# Substitutions in an antibody Fv designed against a DUF3764 protein

A methionine on one strand of the target lies where the first and third heavy-chain loops of the starting antibody meet. The target is a bacterial DUF3764 domain-containing protein, possibly just one domain of it. All structures and effects described here come from computation, and none has been checked by experiment.

Target: MFVKGTITLSKGFETWKNMVSANETKMRKIGFRIVYAGTAVGDDSQLTVIMQFDSPQALEEFKNDAELTRERIEAGVNMETAVMTPMTDLSITNVPS

Starting Fv: VH: EVKLLESGPGLVQPSQTLSLTCTVSGFPLNIDKVSWVRQPPGKGLEWIAAISWFGYEKYNSALKSRLSINRDTSKSQVFLKMNSLQTEDTAIYFCTRSTFFAPPIYWGPGTMVTVSS VL: DIQMTQSPPSLSASLGDKVTITCQASQDIDILLAWYQQKPGKAPRQLIRYGELLALGTPSRFSGSGSGRDFSFSISNVASEDIASYYCLQYGSGYTFGAGTKLEIK

Structure prediction before any mutation:
Amino acid sequence: MFVKGTITLSKGFETWKNMVSANETKMRKIGFRIVYAGTAVGDDSQLTVIMQFDSPQALEEFKNDAELTRERIEAGVNMETAVMTPMTDLSITNVPS
Amino acid sequence: EVKLLESGPGLVQPSQTLSLTCTVSGFPLNIDKVSWVRQPPGKGLEWIAAISWFGYEKYNSALKSRLSINRDTSKSQVFLKMNSLQTEDTAIYFCTRSTFFAPPIYWGPGTMVTVSS
Amino acid sequence: DIQMTQSPPSLSASLGDKVTITCQASQDIDILLAWYQQKPGKAPRQLIRYGELLALGTPSRFSGSGSGRDFSFSISNVASEDIASYYCLQYGSGYTFGAGTKLEIK
């Protein structure tokens, strides 16, 4: 199941990306992956992310994980700006492959 | 601009069933949960129930046997039913919305429910 | 269910004082604690989330601290507009409010 997020970063994309890389093992244990992440051209503070969750339970675990929450805040994620959109399964990615 | 508005009967008799509706507007997305919270006159806040965007329901364990929560996502409405009302159920009932990562931020003005014969 | 023990139940302060309210959770909730202000006849307003993070529009004289089971909320330089009831909320497993603290200015 896909979820789109838009989030403001106070410390730029590289700091956020390093936080993600440091947490890949936890992401596998929770059961989600980042399909795409990037910032707007000309604005390194405007993150767009597309996540894929293995299950609704994985989404709840991601939402409620206190350690990831601390790490996102420390990486400069402004949690109050987060807008999360559920996406349809009728989608395409990596075309052409 | 996110807005929540509770609607309900105002006055009900003991043993009757309470039915409350929360109408949510100003959400660009329906991705988080809506909760019901009540406050008896002069007393503190008590969380009652929540329903998530995926329809996951959670209830206050002390009240669970009398509660049901439902939603109609096409109408942006959440419904609470409470059976077997008692005078102790007299309270202001709020609906509230959490953002994805945060506890309740958006609150309705509340609706007063009085349980009296 | 997680229980929250909030103290004191009431406070009386002079303008400019610093006041502190505490909440203790019945089990470890890490940083998943929020603080709310409620003025008479109004819906609660979130002041703090994640134990210490100020919500948008919260004055900097409000602060929160703690993790695990023990949390504190403080108002430095108390002002007349701070007359309200204050509640903690744990959101680690369901929601549980503390019993509340009524702040009055003497």

H: and L: mark the binder's heavy and light chains, numbered sequentially rather than by an antibody scheme; unprefixed residues belong to the target. Each mutant is compared with the parent, the best design so far.

## H: F to Y at position 100; L: Y to N at position 95

Predicted affinity falls sharply. In the parent, H:F100 of CDR-H3 rests against L59, F62, K63 and M84, while L:Y95 has no consistent target contact. A hydroxyl might disturb this largely nonpolar patch, but the mutant cannot be placed reliably and neither substitution is isolated.

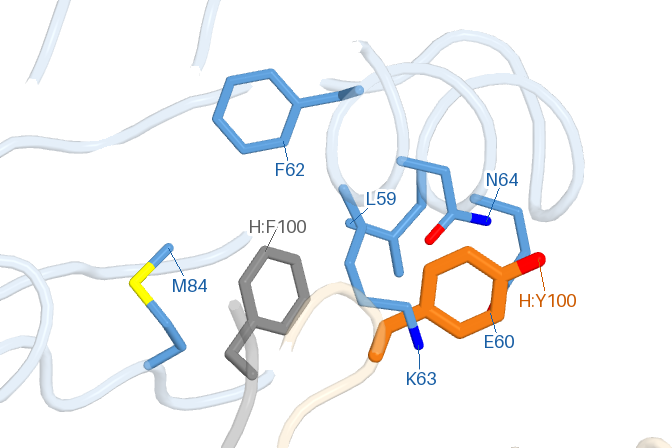
H: F to Y at position 100, overlaid on the parent's pose near L59, F62, K63 and M84, with the old side chain gray, the new orange and the target blue. Here and below, any dashes link polar atoms that lie close in one sampled model; a bond that most other predictions lack is treated as absent in the text.

## H: F to I at position 54; L: I to Y at 31 and L to H at 56

This mutant ranks far worse. H:F54 of CDR-H2 covers M1 and L59, L:I31 meets R70, and L:L56 only grazes E80. Shorter, branched isoleucine may cover less than the ring, though no dependable pose confirms this.

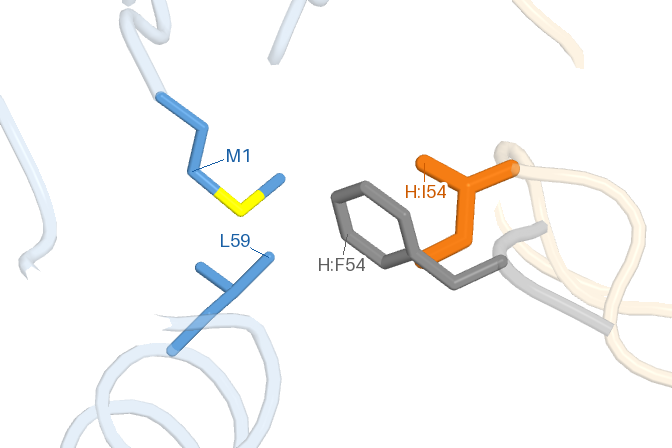
H: F to I at position 54, beside M1 and L59.

## H: F to Y at position 54 and A to S at 102; L: L to M at 32

The predicted effect is positive, and this mutant becomes the parent. H:Y54 keeps M1 and L59, adds P56 and hydrogen-bonds to E60 and K63. Tyrosine plausibly suits a nonpolar patch with a charged rim. L:M32 retains A66 and also reaches N64, while H:102 stays out of contact. The individual contributions are unresolved.

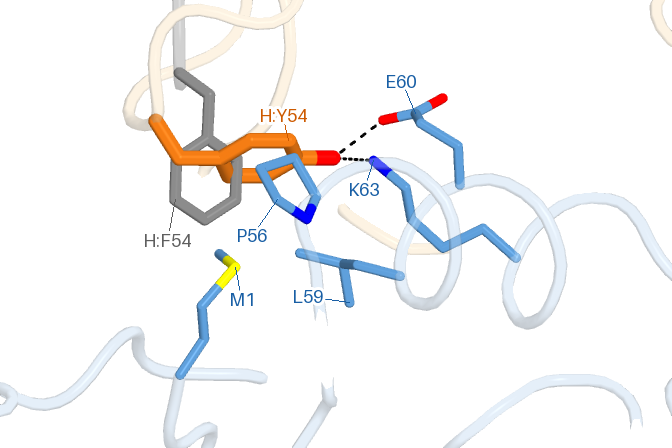
H: F to Y at position 54, with M1, P56, L59, E60 and K63.

## H: I to K at position 31; L: I to V at 31 and Y to F at 50

These substitutions are expected to reduce affinity. H:K31 loses isoleucine's contact with P86, and the shorter L:V31 only brushes R70. L:F50 keeps T69 and M79 and adds I73, so lost nonpolar contact at the two isoleucines seems the likelier cost.

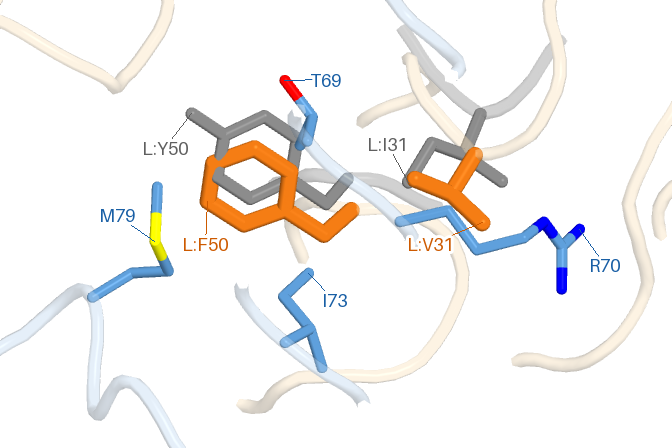
L: Y to F at position 50 and I to V at 31, near T69, R70, I73 and M79.

## H: N to F at position 30, I to V at 31 and Y to S at 54

By the model, this mutant is less likely to bind. H:F30 loses asparagine's hydrogen bonds to the A82 and M84 backbone, though H:V31 keeps P86 and adds M84. H:S54 retains only P56, apparently too short to cover M1 and L59 or reach the charged rim.

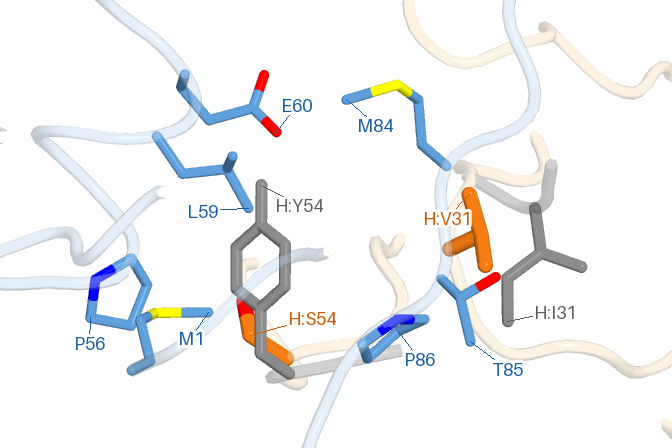
H: Y to S at position 54 and I to V at 31, near M1, P56, L59, M84 and P86.

## H: N to V at position 30 and Y to L at 56

Predicted affinity is essentially unchanged, and the parent stays. H:L56 lies against E60 as tyrosine does. H:V30 gives up the hydrogen bonds to A82 and M84, suggesting that they are dispensable and pointing toward H:S54 as the previous mutant's problem.

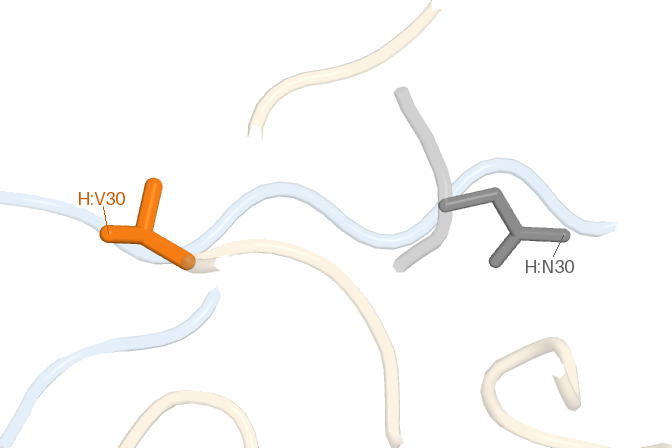
H: N to V at position 30, with the parent overlaid on the new pose and no target residue close enough to draw.

## H: W to L at position 53 and F to I at 101

The predicted effect is negative. The parent's H:W53 touches M1 and P86, and H:F101 sits among F62, R72, M79, A82 and M84. Both replacements remain hydrophobic, so size or ring shape may matter, although the mutant's pose is uncertain.

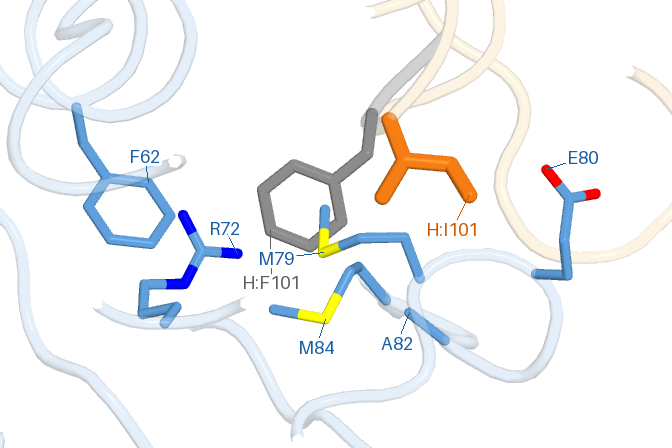
H: F to I at position 101, among F62, R72, M79, A82 and M84.

## H: W to Y at position 53 and F to T at 101; L: I to T at 31

A large loss of affinity is predicted, with no reliable pose. H:53 stays aromatic but shrinks. Small, polar threonine probably replaces neither the H:F101 ring near M79 and M84 nor L:I31 against R70.

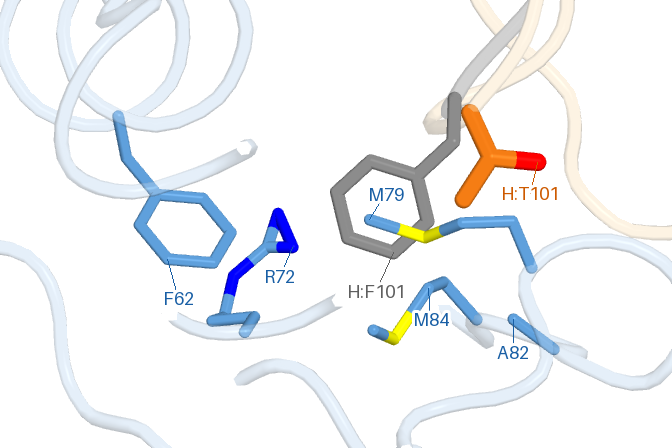
H: F to T at position 101, near F62, R72, M79, A82 and M84.

## H: F to Y at position 100 and P to M at 103; L: D to N at 30

Predicted affinity rises, and all three substitutions carry forward. H:Y100 leaves V3, L59, F62 and K63, keeps M84 and hydrogen-bonds to the A82 backbone. L:N30 in CDR-L1 trades a salt bridge with R70 for a hydrogen bond to E67, and H:103 remains out of contact. H:Y100 also appears in the first mutant, so its effect seems to depend on the accompanying residues.

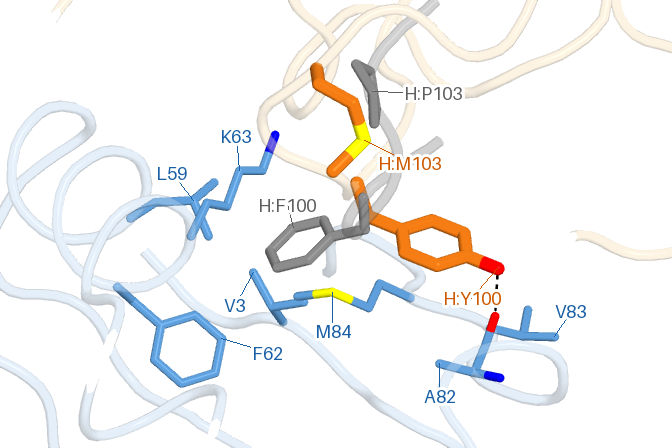
H: F to Y at position 100 and P to M at 103, near L59, F62, K63, A82 and M84.

## H: Y to M at position 100; L: L to G at 53 and A to V at 55

The mutant ranks much worse and cannot be positioned with confidence. Methionine lacks the ring and hydroxyl that H:Y100 presents to M84 and A82, and glycine removes the L:L53 side chain that meets I73. Either could be responsible; L:A55 hardly reaches E80.

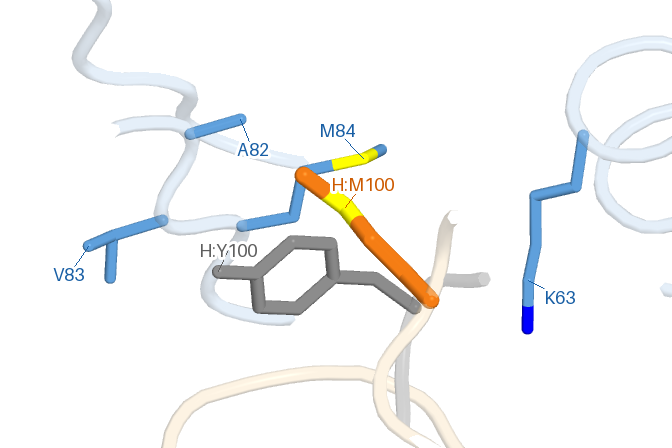
H: Y to M at position 100, beside K63, A82, V83 and M84.

## H: I to V at position 31 and Y to F at 100; L: Y to L at 50

Predicted affinity drops steeply, and the binder shifts. H:F100 returns to L59, F62 and K63, losing the A82 hydrogen bond, while H:V31 leaves M84 and P86. L:L50 in CDR-L2 keeps T69 but loses I73 and M79, suggesting that spanning them takes a ring.

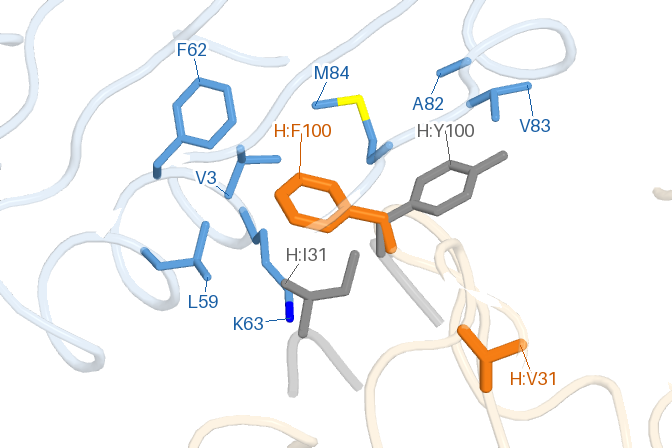
H: Y to F at position 100 and I to V at 31, near L59, F62, K63, A82 and M84.

## H: Y to L at position 56 and T to L at 99

This pair is expected to enhance affinity and forms the new parent. H:L56 moves from E60 to P56 and Q57, where proline offers a nonpolar partner. H:W53 gains M84, although H:Y100 loses its A82 hydrogen bond. Since H:L56 brings no gain alongside H:V30, H:L99 may contribute indirectly; like threonine, it only skims K63.

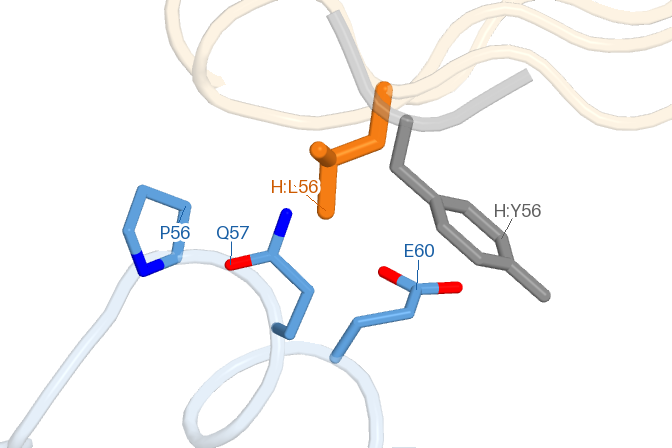
H: Y to L at position 56, with P56, Q57 and E60.

## H: F to A at position 101 and P to K at 104

The predicted effect is strongly negative. H:A101 still touches M79 and adds a backbone hydrogen bond with E80, but the binder moves and H:W53 loses L59 and M84. H:104 makes no lasting contact either way. Removing the ring or the proline may reshape CDR-H3.

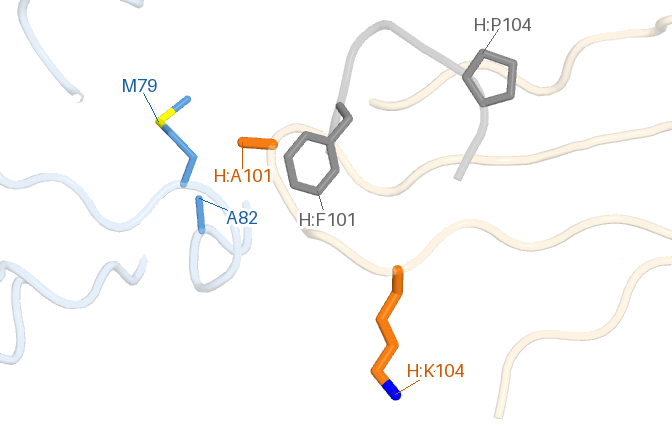
H: F to A at position 101 and P to K at 104, near M79 and A82, with the parent overlaid on the new pose.

## H: N to E at position 30 and W to T at 53

This mutant ranks worse. Neither residue at H:30 engages the target. H:T53 keeps L59, adds P56 and hydrogen-bonds to E60, but gives up M84 and P86. The new bond apparently cannot replace tryptophan's broad nonpolar surface.

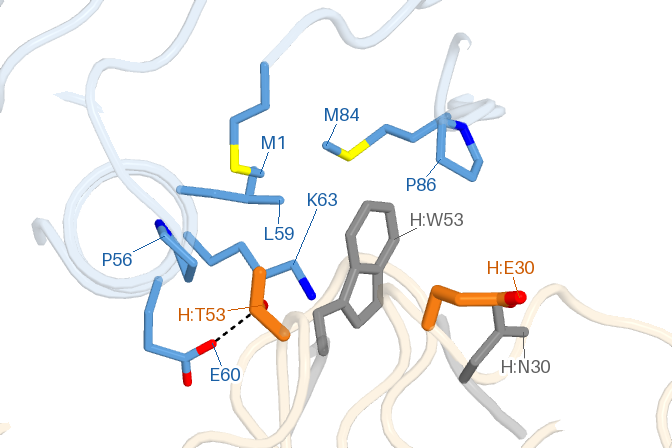
H: W to T at position 53 and N to E at 30, near P56, L59, E60, M84 and P86.

## H: W to T at position 53 and P to K at 104; L: Y to N at 95

Binding becomes far less likely, by the model. The pose shifts, and H:T53 loses L59, M84 and P86. The other two positions have no regular target contact before or after, so any added cost is probably indirect, perhaps through loop structure.

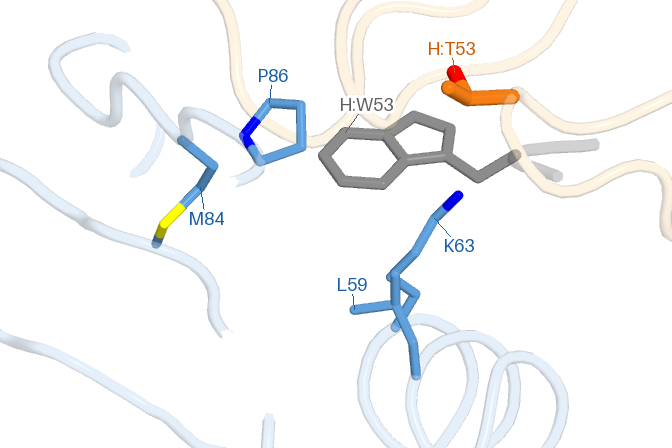
H: W to T at position 53, near L59, K63, M84 and P86.

## L: M to I at position 32 and Y to T at 50

These substitutions are expected to reduce affinity greatly, and no trustworthy pose emerges. In the parent, L:M32 meets N64 and A66, and L:Y50 spans T69, I73 and M79. The shorter, branched replacements may fall short of these partners.

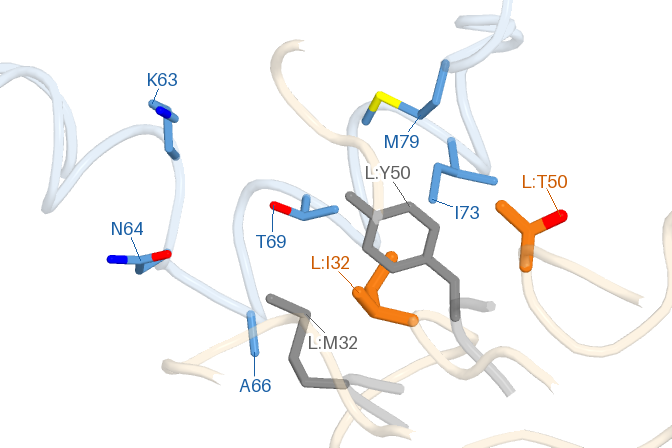
L: M to I at position 32 and Y to T at 50, near N64, A66, T69, I73 and M79.

## H: S to R at position 52, Y to R at 54 and S to Y at 102

Predicted affinity falls substantially, leaving the pose unresolved. H:S52 lies just at the edge of E60, and H:S102 skirts K63 and N64, so bulky replacements may crowd the interface. H:R54 also puts a charge where tyrosine covers nonpolar M1, P56 and L59.

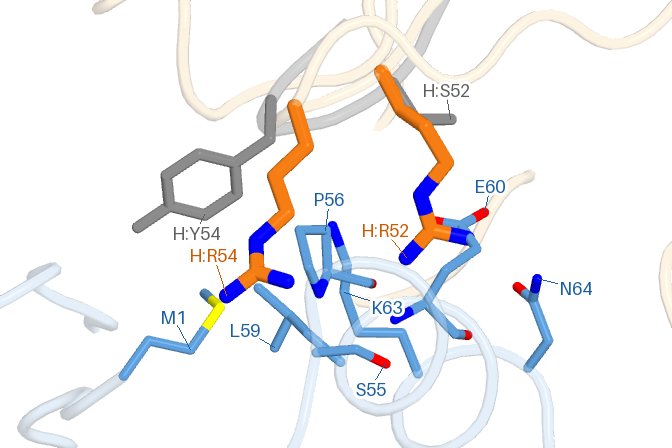
H: S to R at position 52 and Y to R at 54, overlaid on the parent's pose near M1, P56, L59, E60 and K63.

## H: N to E at position 30 and S to T at 98

The predicted effect is about neutral, so the parent stands. Both positions start out of contact; H:E30 reaches P86 and H:T98 grazes K63. H:W53 loses L59 and M84 while H:I31 gains M84, possibly compensating. Tolerance of H:E30 here implicates H:T53 in their earlier pairing.

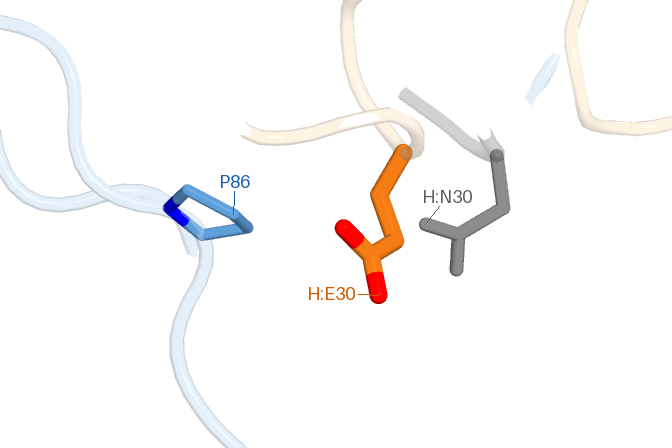
H: N to E at position 30, beside P86, with the parent overlaid on the new pose.

## The final design and the target's preferences

The best design carries H:Y54, H:L56, H:L99, H:Y100, H:S102, H:M103, L:N30 and L:M32. It ranks far better than the start, and its interface is predicted with confidence.

Final Fv: VH: EVKLLESGPGLVQPSQTLSLTCTVSGFPLNIDKVSWVRQPPGKGLEWIAAISWYGLEKYNSALKSRLSINRDTSKSQVFLKMNSLQTEDTAIYFCTRSLYFSMPIYWGPGTMVTVSS VL: DIQMTQSPPSLSASLGDKVTITCQASQDINIMLAWYQQKPGKAPRQLIRYGELLALGTPSRFSGSGSGRDFSFSISNVASEDIASYYCLQYGSGYTFGAGTKLEIK

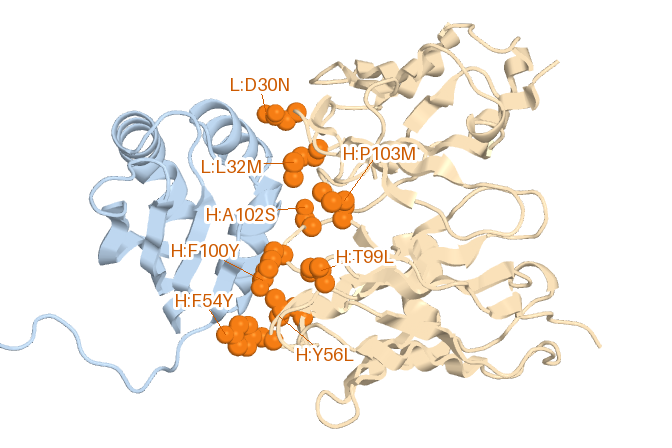
The final complex, with the target pale blue, the binder pale orange and side chains that differ from the start as orange spheres.

The predictions favor aromatic rings over the target's nonpolar patches: H:W53 on L59, M84 and P86; H:Y54 on M1, P56 and L59; H:Y100 on V83 and M84; H:F101 on M79; and L:Y50 across T69, I73 and M79. Aliphatic side chains at H:31, H:56, L:31, L:32 and L:53 extend this coverage, and H:K33 and L:R49 form salt bridges with E60 and E80. H:30 appears tolerant.

The model disfavors mutants that replace those rings with smaller, nonaromatic or charged residues, even when a hydrogen bond is gained. Caution also applies to H:P104 and L:Y95, whose replacement accompanies large predicted losses despite their lack of target contact. Because every mutant combines substitutions, these preferences remain inferences.